# Shaping a nanobody against Protein C10

Our starting design is a nanobody of 118 residues, modelled against a helical surface of Protein C10 from Endopterygota. Every structure and outcome here comes from computation, and none rests on a binding measurement.

The target sequence: MSYLTNFTNETGKSILVDILKTINLAENSQKITEAKAIAGKEMIAMMQYVFPIVMQIQIDVIKNYGFAANREGLC

The starting nanobody: QVQLVESGGGLVQAGGSLRLSCVVSGSVPDFYFMGWYRQAPGKQRELVAAILPFFMTFYVDSVKGRFTISKDNAKKTVYLQMNSLKPEDTADYFCNLAWYTDGIIEVWGQGTQVTVSS

Backbone model:
């Protein structure tokens, strides 16, 4: 995700809230819980099993806003 | 039960730097975001920067390249490094922590004043 050109305070907060809400949707929460069970507490394992799921959620949400904003990046 | 305490504000000349700190106490869930907001007199509080799970970061255009948000998990502290400060950065800066359960839950710090003189 590259950027947002006309990013507003409300749009930025909405993106952050939507990411958290999406992480907590039942389907995603179940996938994350299963991945955490495999990963345990080790950071390397968390990055291997949990990070891809959470990062994809973040990217997907941001794309919905960034696609509409055209050329504005968040990260 | 989560509490946020900001520090690091003050008076600085244009072009200068400040580092804001936000210390988190209490128990937080696995997935939350933290952000820095600012509010100048007569204006609405605006998001400045945020740090998401797995250290993904977000910045508004007016501070991109000048401000850096970061997190030290061992100290339970989030920082805002502010470089190349401008008079228009003058505001109260607030730390925010938010998570989601059956709705958004937010916690706010008390704020720390940043004043940038020309």
């Amino acid at each position: 995700m590259s950027y947002l050109t006309n990013f507003t305070n409300e749009t930025g907060k909405s993106i952050l809230v939507d990411i958290l809400k999406t992480i907590n949707l039942a389907e995603n929460s179940q996938k994350i819980t299963e991945a955490k069970a495999i990963a345990g507490k080790e950071m390397i394992a968390m990055m291997q099993y949990v990070f891809p799921i959470v990062m994809q959620i973040q990217i997907d949400v941001i794309k919905n806003y960034g696609f509409a904003a055209n050329r504005e990046g968040l990260c | 039960q989560v509490q946020l305490v900001e520090s690091g504000g003050g008076l600085v000349q244009a072009g200068g730097s400040l580092r804001l700190s936000c210390v988190v106490s209490g128990s937080v869930p696995d997935f939350y975001f933290m952000g820095w907001y600012r509010q100048a007199p007569g204006k609405q509080r605006e998001l400045v920067a945020a740090i998401l799970p797995f250290f993904m970061t977000f910045y508004v255009d007016s501070v991109k390249g000048r401000f850096t948000i970061s997190k030290d998990n061992a100290k339970k502290t989030v920082y805002l490094q502010m470089n190349s400060l401008k008079p228009e950065d003058t505001a109260d800066y607030f730390c925010n922590l938010a998570w989601y359960t059956d709705g958004i839950i937010e916690v706010w710090g008390q704020g720390t004043q940043v004043t940038v003189s020309s």

Numbering runs sequentially along each chain, without an antibody scheme. In CDR1, the binder's Phe31 and Phe33 cover hydrophobic target residues, while Asp30 forms a salt bridge with target Lys36. CDR2 lays Leu52, Phe54 and Met56 along a largely nonpolar stretch. In CDR3, Tyr100 rests on target Leu20 and Lys21, and Glu106 pairs with target Lys13.

Each new design mutates the working design, the best one so far, and is compared with it.

## 1. P53D + F54H

We begin in CDR2. The backbone of Pro53 hydrogen-bonds to target Gln58, and Phe54 lies against target Met47, Val50, Phe51 and Val54.

This design ranks lower, with no reliable binding pose. Charged and polar side chains probably suit so greasy a patch poorly.

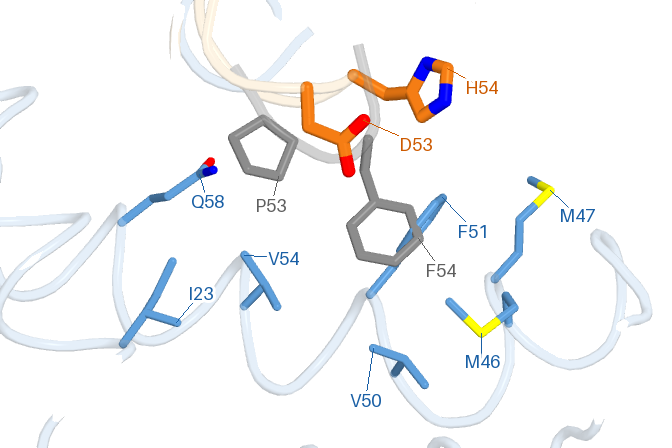
P53D + F54H near target Met47, Phe51 and Gln58, with old side chains gray, new ones orange and target residues blue. Throughout, dashed lines are the polar contacts of just the one model drawn; the description keeps to bonds found in a majority of the models.

## 2. Y59F + Y100N

The binder's Tyr59 has no lasting hold on the target, whereas Tyr100 touches target Leu20 and Lys21.

The pair underperforms in silico, and the model cannot place the nanobody with confidence. A small amide may be a poor substitute for the ring covering that leucine.

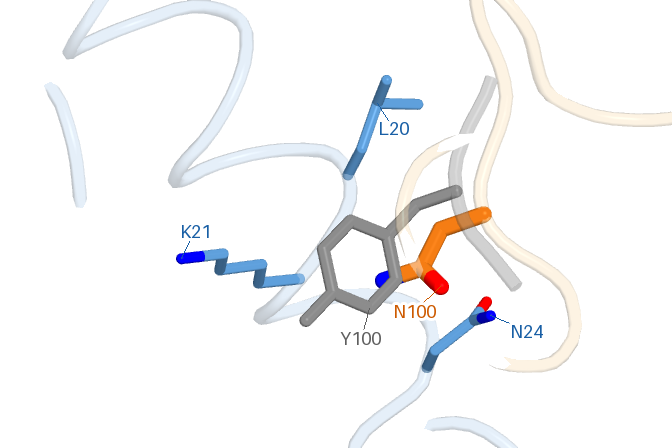
Y100N with target Leu20, Lys21 and Asn24.

## 3. A98T + Y100W

Now Tyr100 changes along with Ala98, which only grazes target Leu20.

The result is essentially a tie, so we keep the starting design. Trp100 holds the old contacts and adds target Asn24, while Thr98 stays marginal. Elsewhere, the binder's Tyr37 gains a hydrogen bond to target Lys13, but Ala50 and Leu52 each give up contact. Gains and losses may cancel.

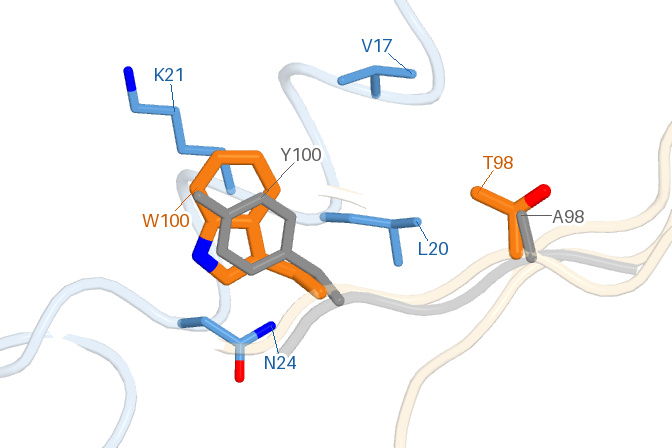
A98T + Y100W with target Val17, Leu20, Lys21 and Asn24.

## 4. P53A + A98E

Here we replace Pro53, with its backbone bond to target Gln58, and Ala98, at the edge of target Leu20.

These mutations are expected to hurt, and no dependable pose emerges. Alanine may loosen the loop, or glutamate may bring charge too close to nonpolar surface.

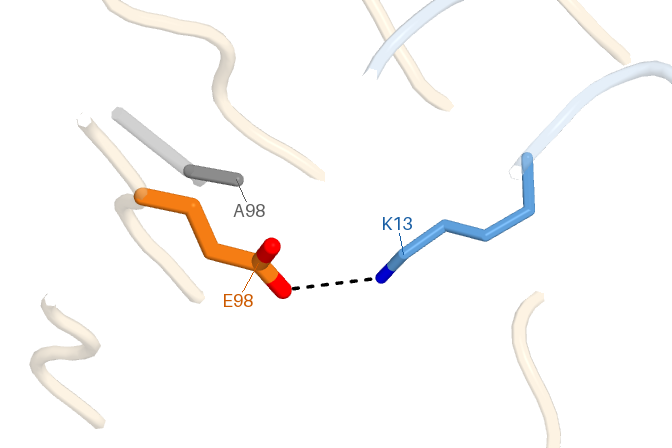
A98E with target Lys13.

## 5. L52I + Y100L

The binder's Leu52 nestles against target Leu16, Ile19 and Gln58, and Tyr100 against target Leu20 and Lys21.

The design ranks far lower, its placement uncertain. Both replacements are hydrophobic, which suggests that shape matters too: isoleucine branches closer to the backbone, and leucine lacks a flat ring.

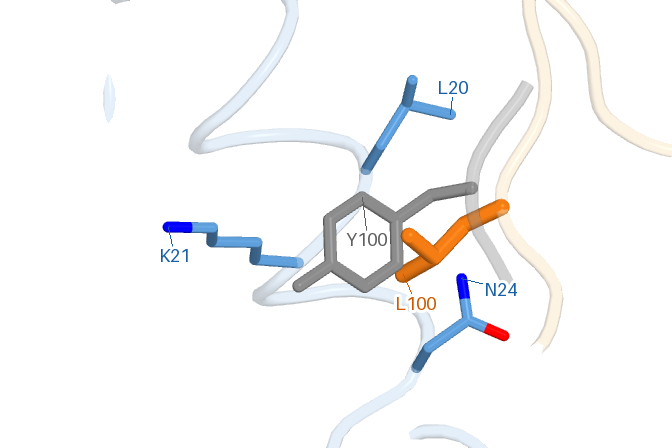
Y100L with target Leu20, Lys21 and Asn24.

## 6. Y32N + F33I

In CDR1, Tyr32 brushes target Leu20, and Phe33 sits on target Leu16 and Leu20.

This pair outperforms the start by a wide margin in silico and becomes the working design. Ile33 keeps both leucines, and Asn32 makes no consistent contact. The binder's Phe31 adds target Lys36 and Val50, and Leu47 reaches target Leu16, though Leu52 leaves target Ile19. Shedding bulk may let CDR1 settle more closely, but we cannot credit either mutation alone.

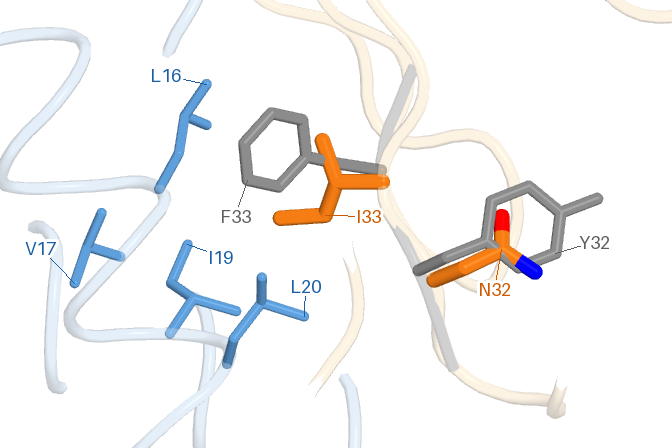
Y32N + F33I with target Leu16, Val17, Ile19 and Leu20.

## 7. I33Y + F54L

Ile33 now covers target Leu16 and Leu20, and Phe54 still occupies the patch around target Val50 and Phe51.

Changing both is expected to hurt considerably. Tyr33 retains the leucines, while Leu54 trades target Met47 and Val50 for Met55. The binder's Phe31 also loses target Val50, so restoring a ring at 33 may undo the closer fit.

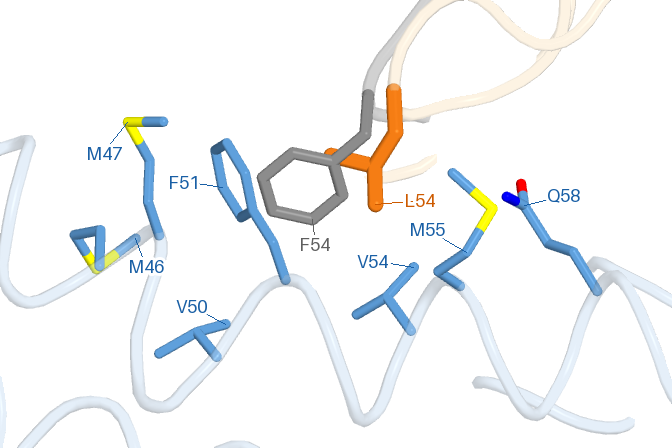
F54L with target Met47, Val50, Phe51, Val54 and Met55.

## 8. F31K + F54Y

The binder's Phe31 spans target Ile23, Ile32, Lys36, Val50 and Val54, sharing the valines with Phe54.

The design falls much lower in the ranking, and the pose shifts. Lys31 hydrogen-bonds to target Ser29, Tyr54 moves away from target Met47 and Phe51, and the binder's Asp30 loses its salt bridge. Added charge and a hydroxyl probably disrupt the shared hydrophobic cluster.

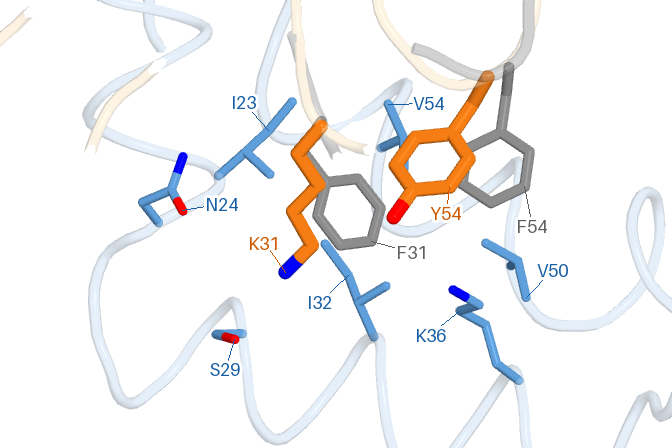
F31K + F54Y, with the old binder laid onto the new pose, near target Ser29, Ile32, Lys36 and Val50.

## 9. F31I + Y59S

Phe31, with its broad contact, is mutated alongside Tyr59, which just skims target Phe7.

In silico, this design underperforms badly. Ser59 remains peripheral, and Ile31 holds only target Ile23. Isoleucine seems too short to bridge the surface that the ring covers.

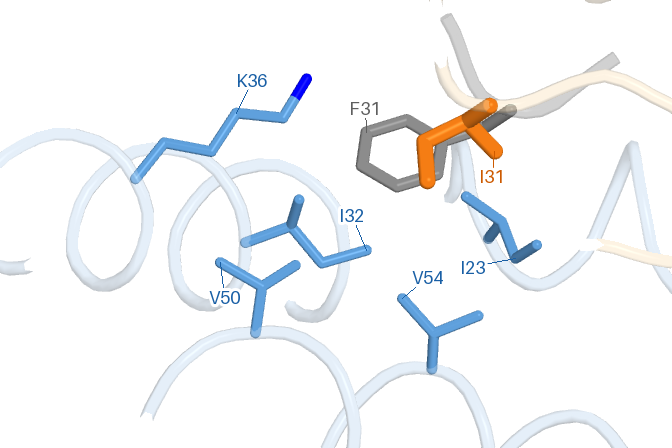
F31I with target Ile23, Ile32, Lys36, Val50 and Val54.

## 10. F31I + L52Y

The same replacement of Phe31 now comes with a mutation of Leu52, which touches target Leu16 and Gln58.

The combination ranks far lower and yields no trustworthy pose. Tyrosine may crowd position 52, although losing the ring at 31 could be enough.

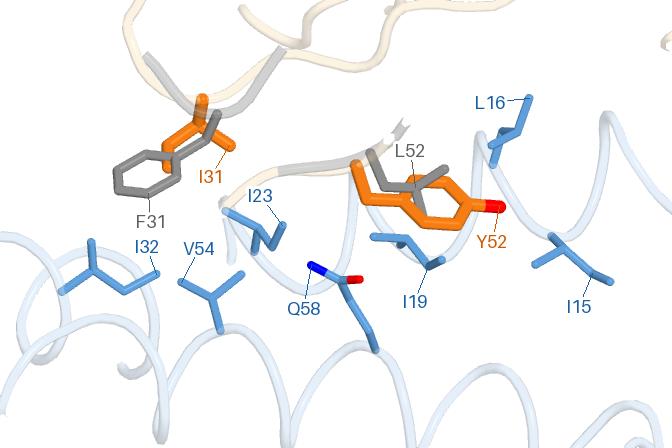
F31I + L52Y with target Leu16, Ile23, Val54 and Gln58.

## 11. T57S + Y100R

The binder's Thr57 makes no persistent contact, while Tyr100 at this stage meets target Leu20, Lys21 and Asn24.

We find the design ranked much lower. Arg100 touches the same residues and Ser57 stays free, so contacts do not explain the drop. Repulsion between arginine and target Lys21 is one possibility.

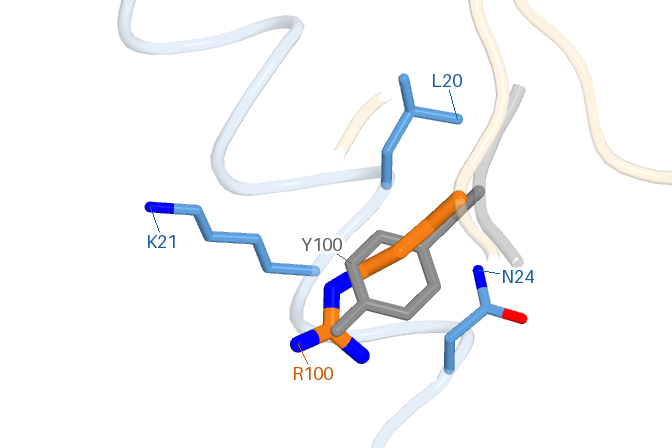
Y100R with target Leu20, Lys21 and Asn24.

## 12. A98L + W99F

In CDR3, Ala98 and Trp99 each make only glancing contact with target Leu20.

This design ranks higher and takes over as the working design. Leu98 lightly touches target Lys13, Leu16, Val17 and Leu20, while Phe99 stays marginal. Some contacts disappear, including the binder's Phe31 with target Ile23 and Tyr100 with target Leu20. Leucine may fill spare space, but the contacts give no clear explanation, and neither mutation is tested alone.

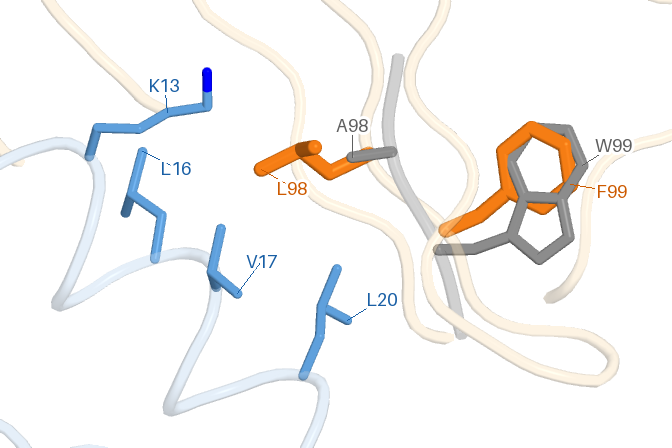
A98L + W99F with target Lys13, Leu16, Val17 and Leu20.

## 13. F31L + P53S

Phe31 now rests on target Ile32, Lys36, Val50 and Val54, and Pro53 skirts target Ile23, Val54 and Gln58.

The mutations are expected to hurt. Leu31 keeps only target Ile32, Ser53 has no stable partner, and the binder's Leu52 releases target Leu16 and Gln58. Less reach at 31 and a looser CDR2 are both plausible causes.

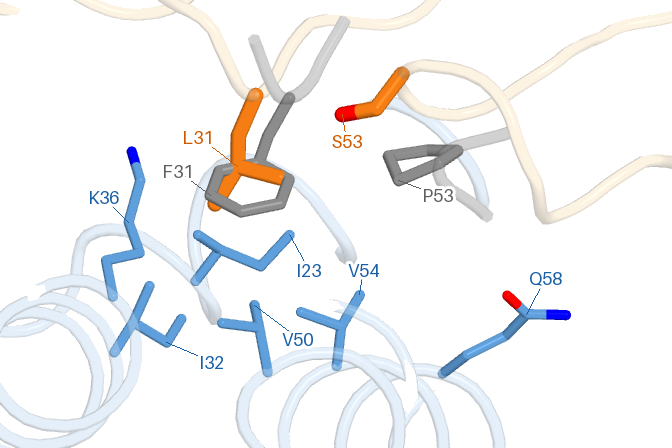
F31L + P53S with target Ile32, Lys36, Val50, Val54 and Gln58.

## 14. F54V + M56F

Phe54 lies on target Met47, Val50, Phe51 and Val54, and Met56 on target Met55, Gln58 and Ile62.

The ranking is about level, and the working design stays. The binder's Val54 touches target Phe51, Val54 and Met55, with a backbone hydrogen bond to Gln58. Phe56 extends to target Ile59, Asn70 and Arg71, and the binder's Phe55 joins in. This repacking may compensate for the lost ring.

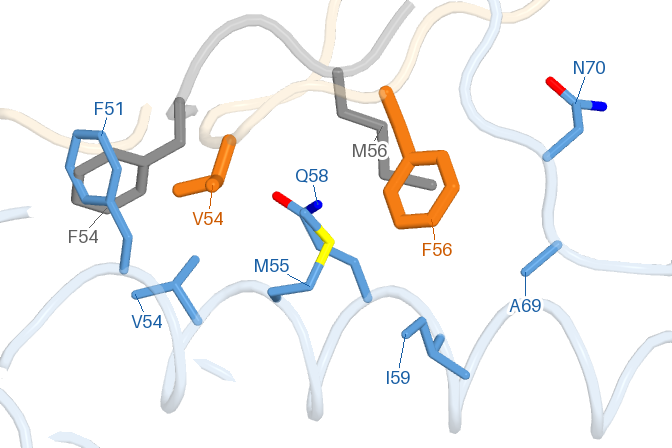
F54V + M56F with target Phe51, Met55, Gln58, Ile59 and Asn70.

## 15. P53Y + Y100I

Pro53 is only loosely in touch with the target, and Tyr100 now leans on target Asn24.

Together, the mutations underperform sharply in silico. Tyr53 finds target Met46, and Ile100 adds target Leu20 and Lys21, but the binder's Phe31 loses target Lys36 and Val50. The new contacts may come at the expense of CDR1's fit.

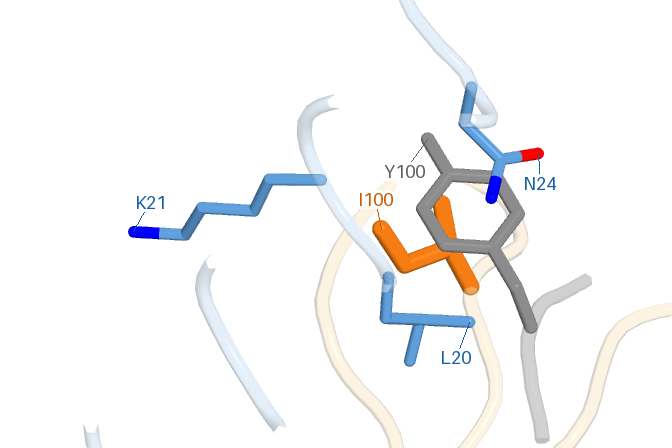
Y100I with target Leu20, Lys21 and Asn24.

## 16. I33P + E106D

Ile33 contacts target Leu16, Ile19 and Leu20, and Glu106 forms the salt bridge with target Lys13.

This one ranks lower. Asp106 preserves the bridge, but Pro33 misses target Ile19, and the binder's Leu47 leaves target Leu16. Despite gains elsewhere, proline may cover this helix less well.

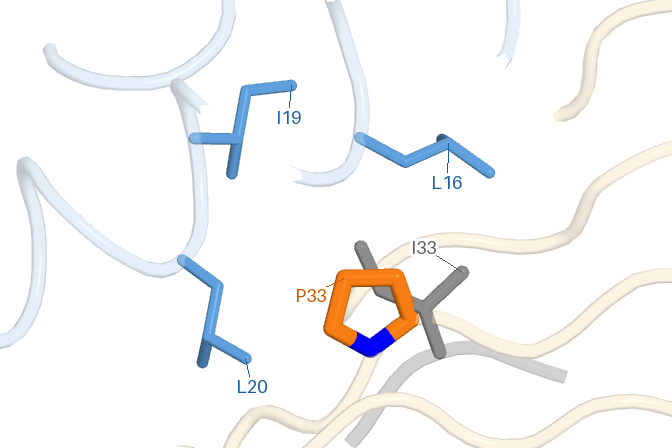
I33P with target Leu16, Ile19 and Leu20.

## 17. I33Y + L98E

Ile33 and the lightly engaged Leu98 both border target Leu16 and Leu20.

The pair is expected to hurt greatly, and the model finds no convincing pose. Tyrosine may be too bulky, and glutamate too polar for this spot, even with target Lys13 nearby.

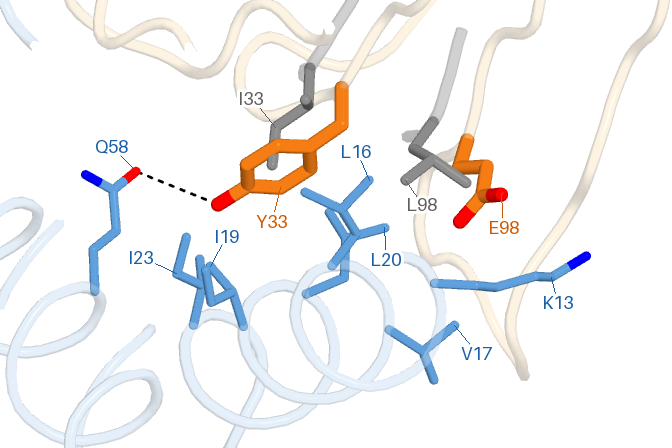
I33Y + L98E with target Lys13, Leu16, Ile19 and Leu20.

## What this target favors

The overall best is design 12, carrying Y32N + F33I + A98L + W99F. It ranks far higher than the start, and its predicted interface is moderately confident.

The final sequence: QVQLVESGGGLVQAGGSLRLSCVVSGSVPDFNIMGWYRQAPGKQRELVAAILPFFMTFYVDSVKGRFTISKDNAKKTVYLQMNSLKPEDTADYFCNLLFYTDGIIEVWGQGTQVTVSS

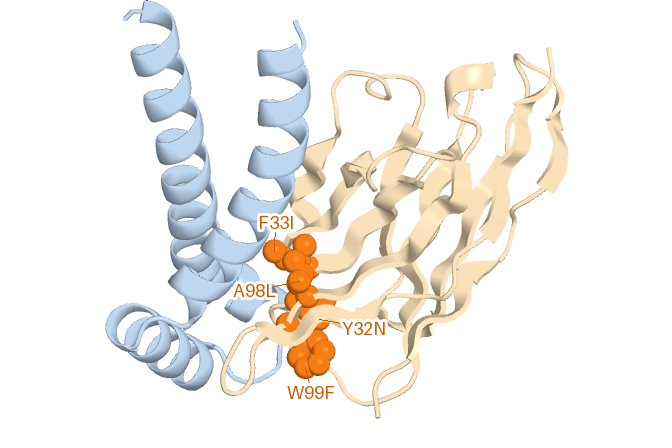
The final complex, with the target pale blue, the binder pale orange and side chains that differ from the start as orange spheres.

The predictions favor a hydrophobic center with charged partners at its edges. On the binder, they favor Phe31 across target Ile32, Val50 and Val54, and a compact Ile33, alongside Asn32, on target Leu16, Ile19 and Leu20. Leu52, Phe54 and Met56 carry the CDR2 contacts, although Val54 with Phe56 does about as well. In CDR3, the preference is for Leu98 with Phe99 and an aromatic ring at 100. Asp30 and Glu106 answer target Lys36 and Lys13.

The predictions argue against losing the ring at 31 or 100, replacing Leu52 or Pro53, and putting tyrosine or proline at 33, a more polar ring at 54 or glutamate at 98. Because the mutations come in pairs, each of these preferences remains an inference.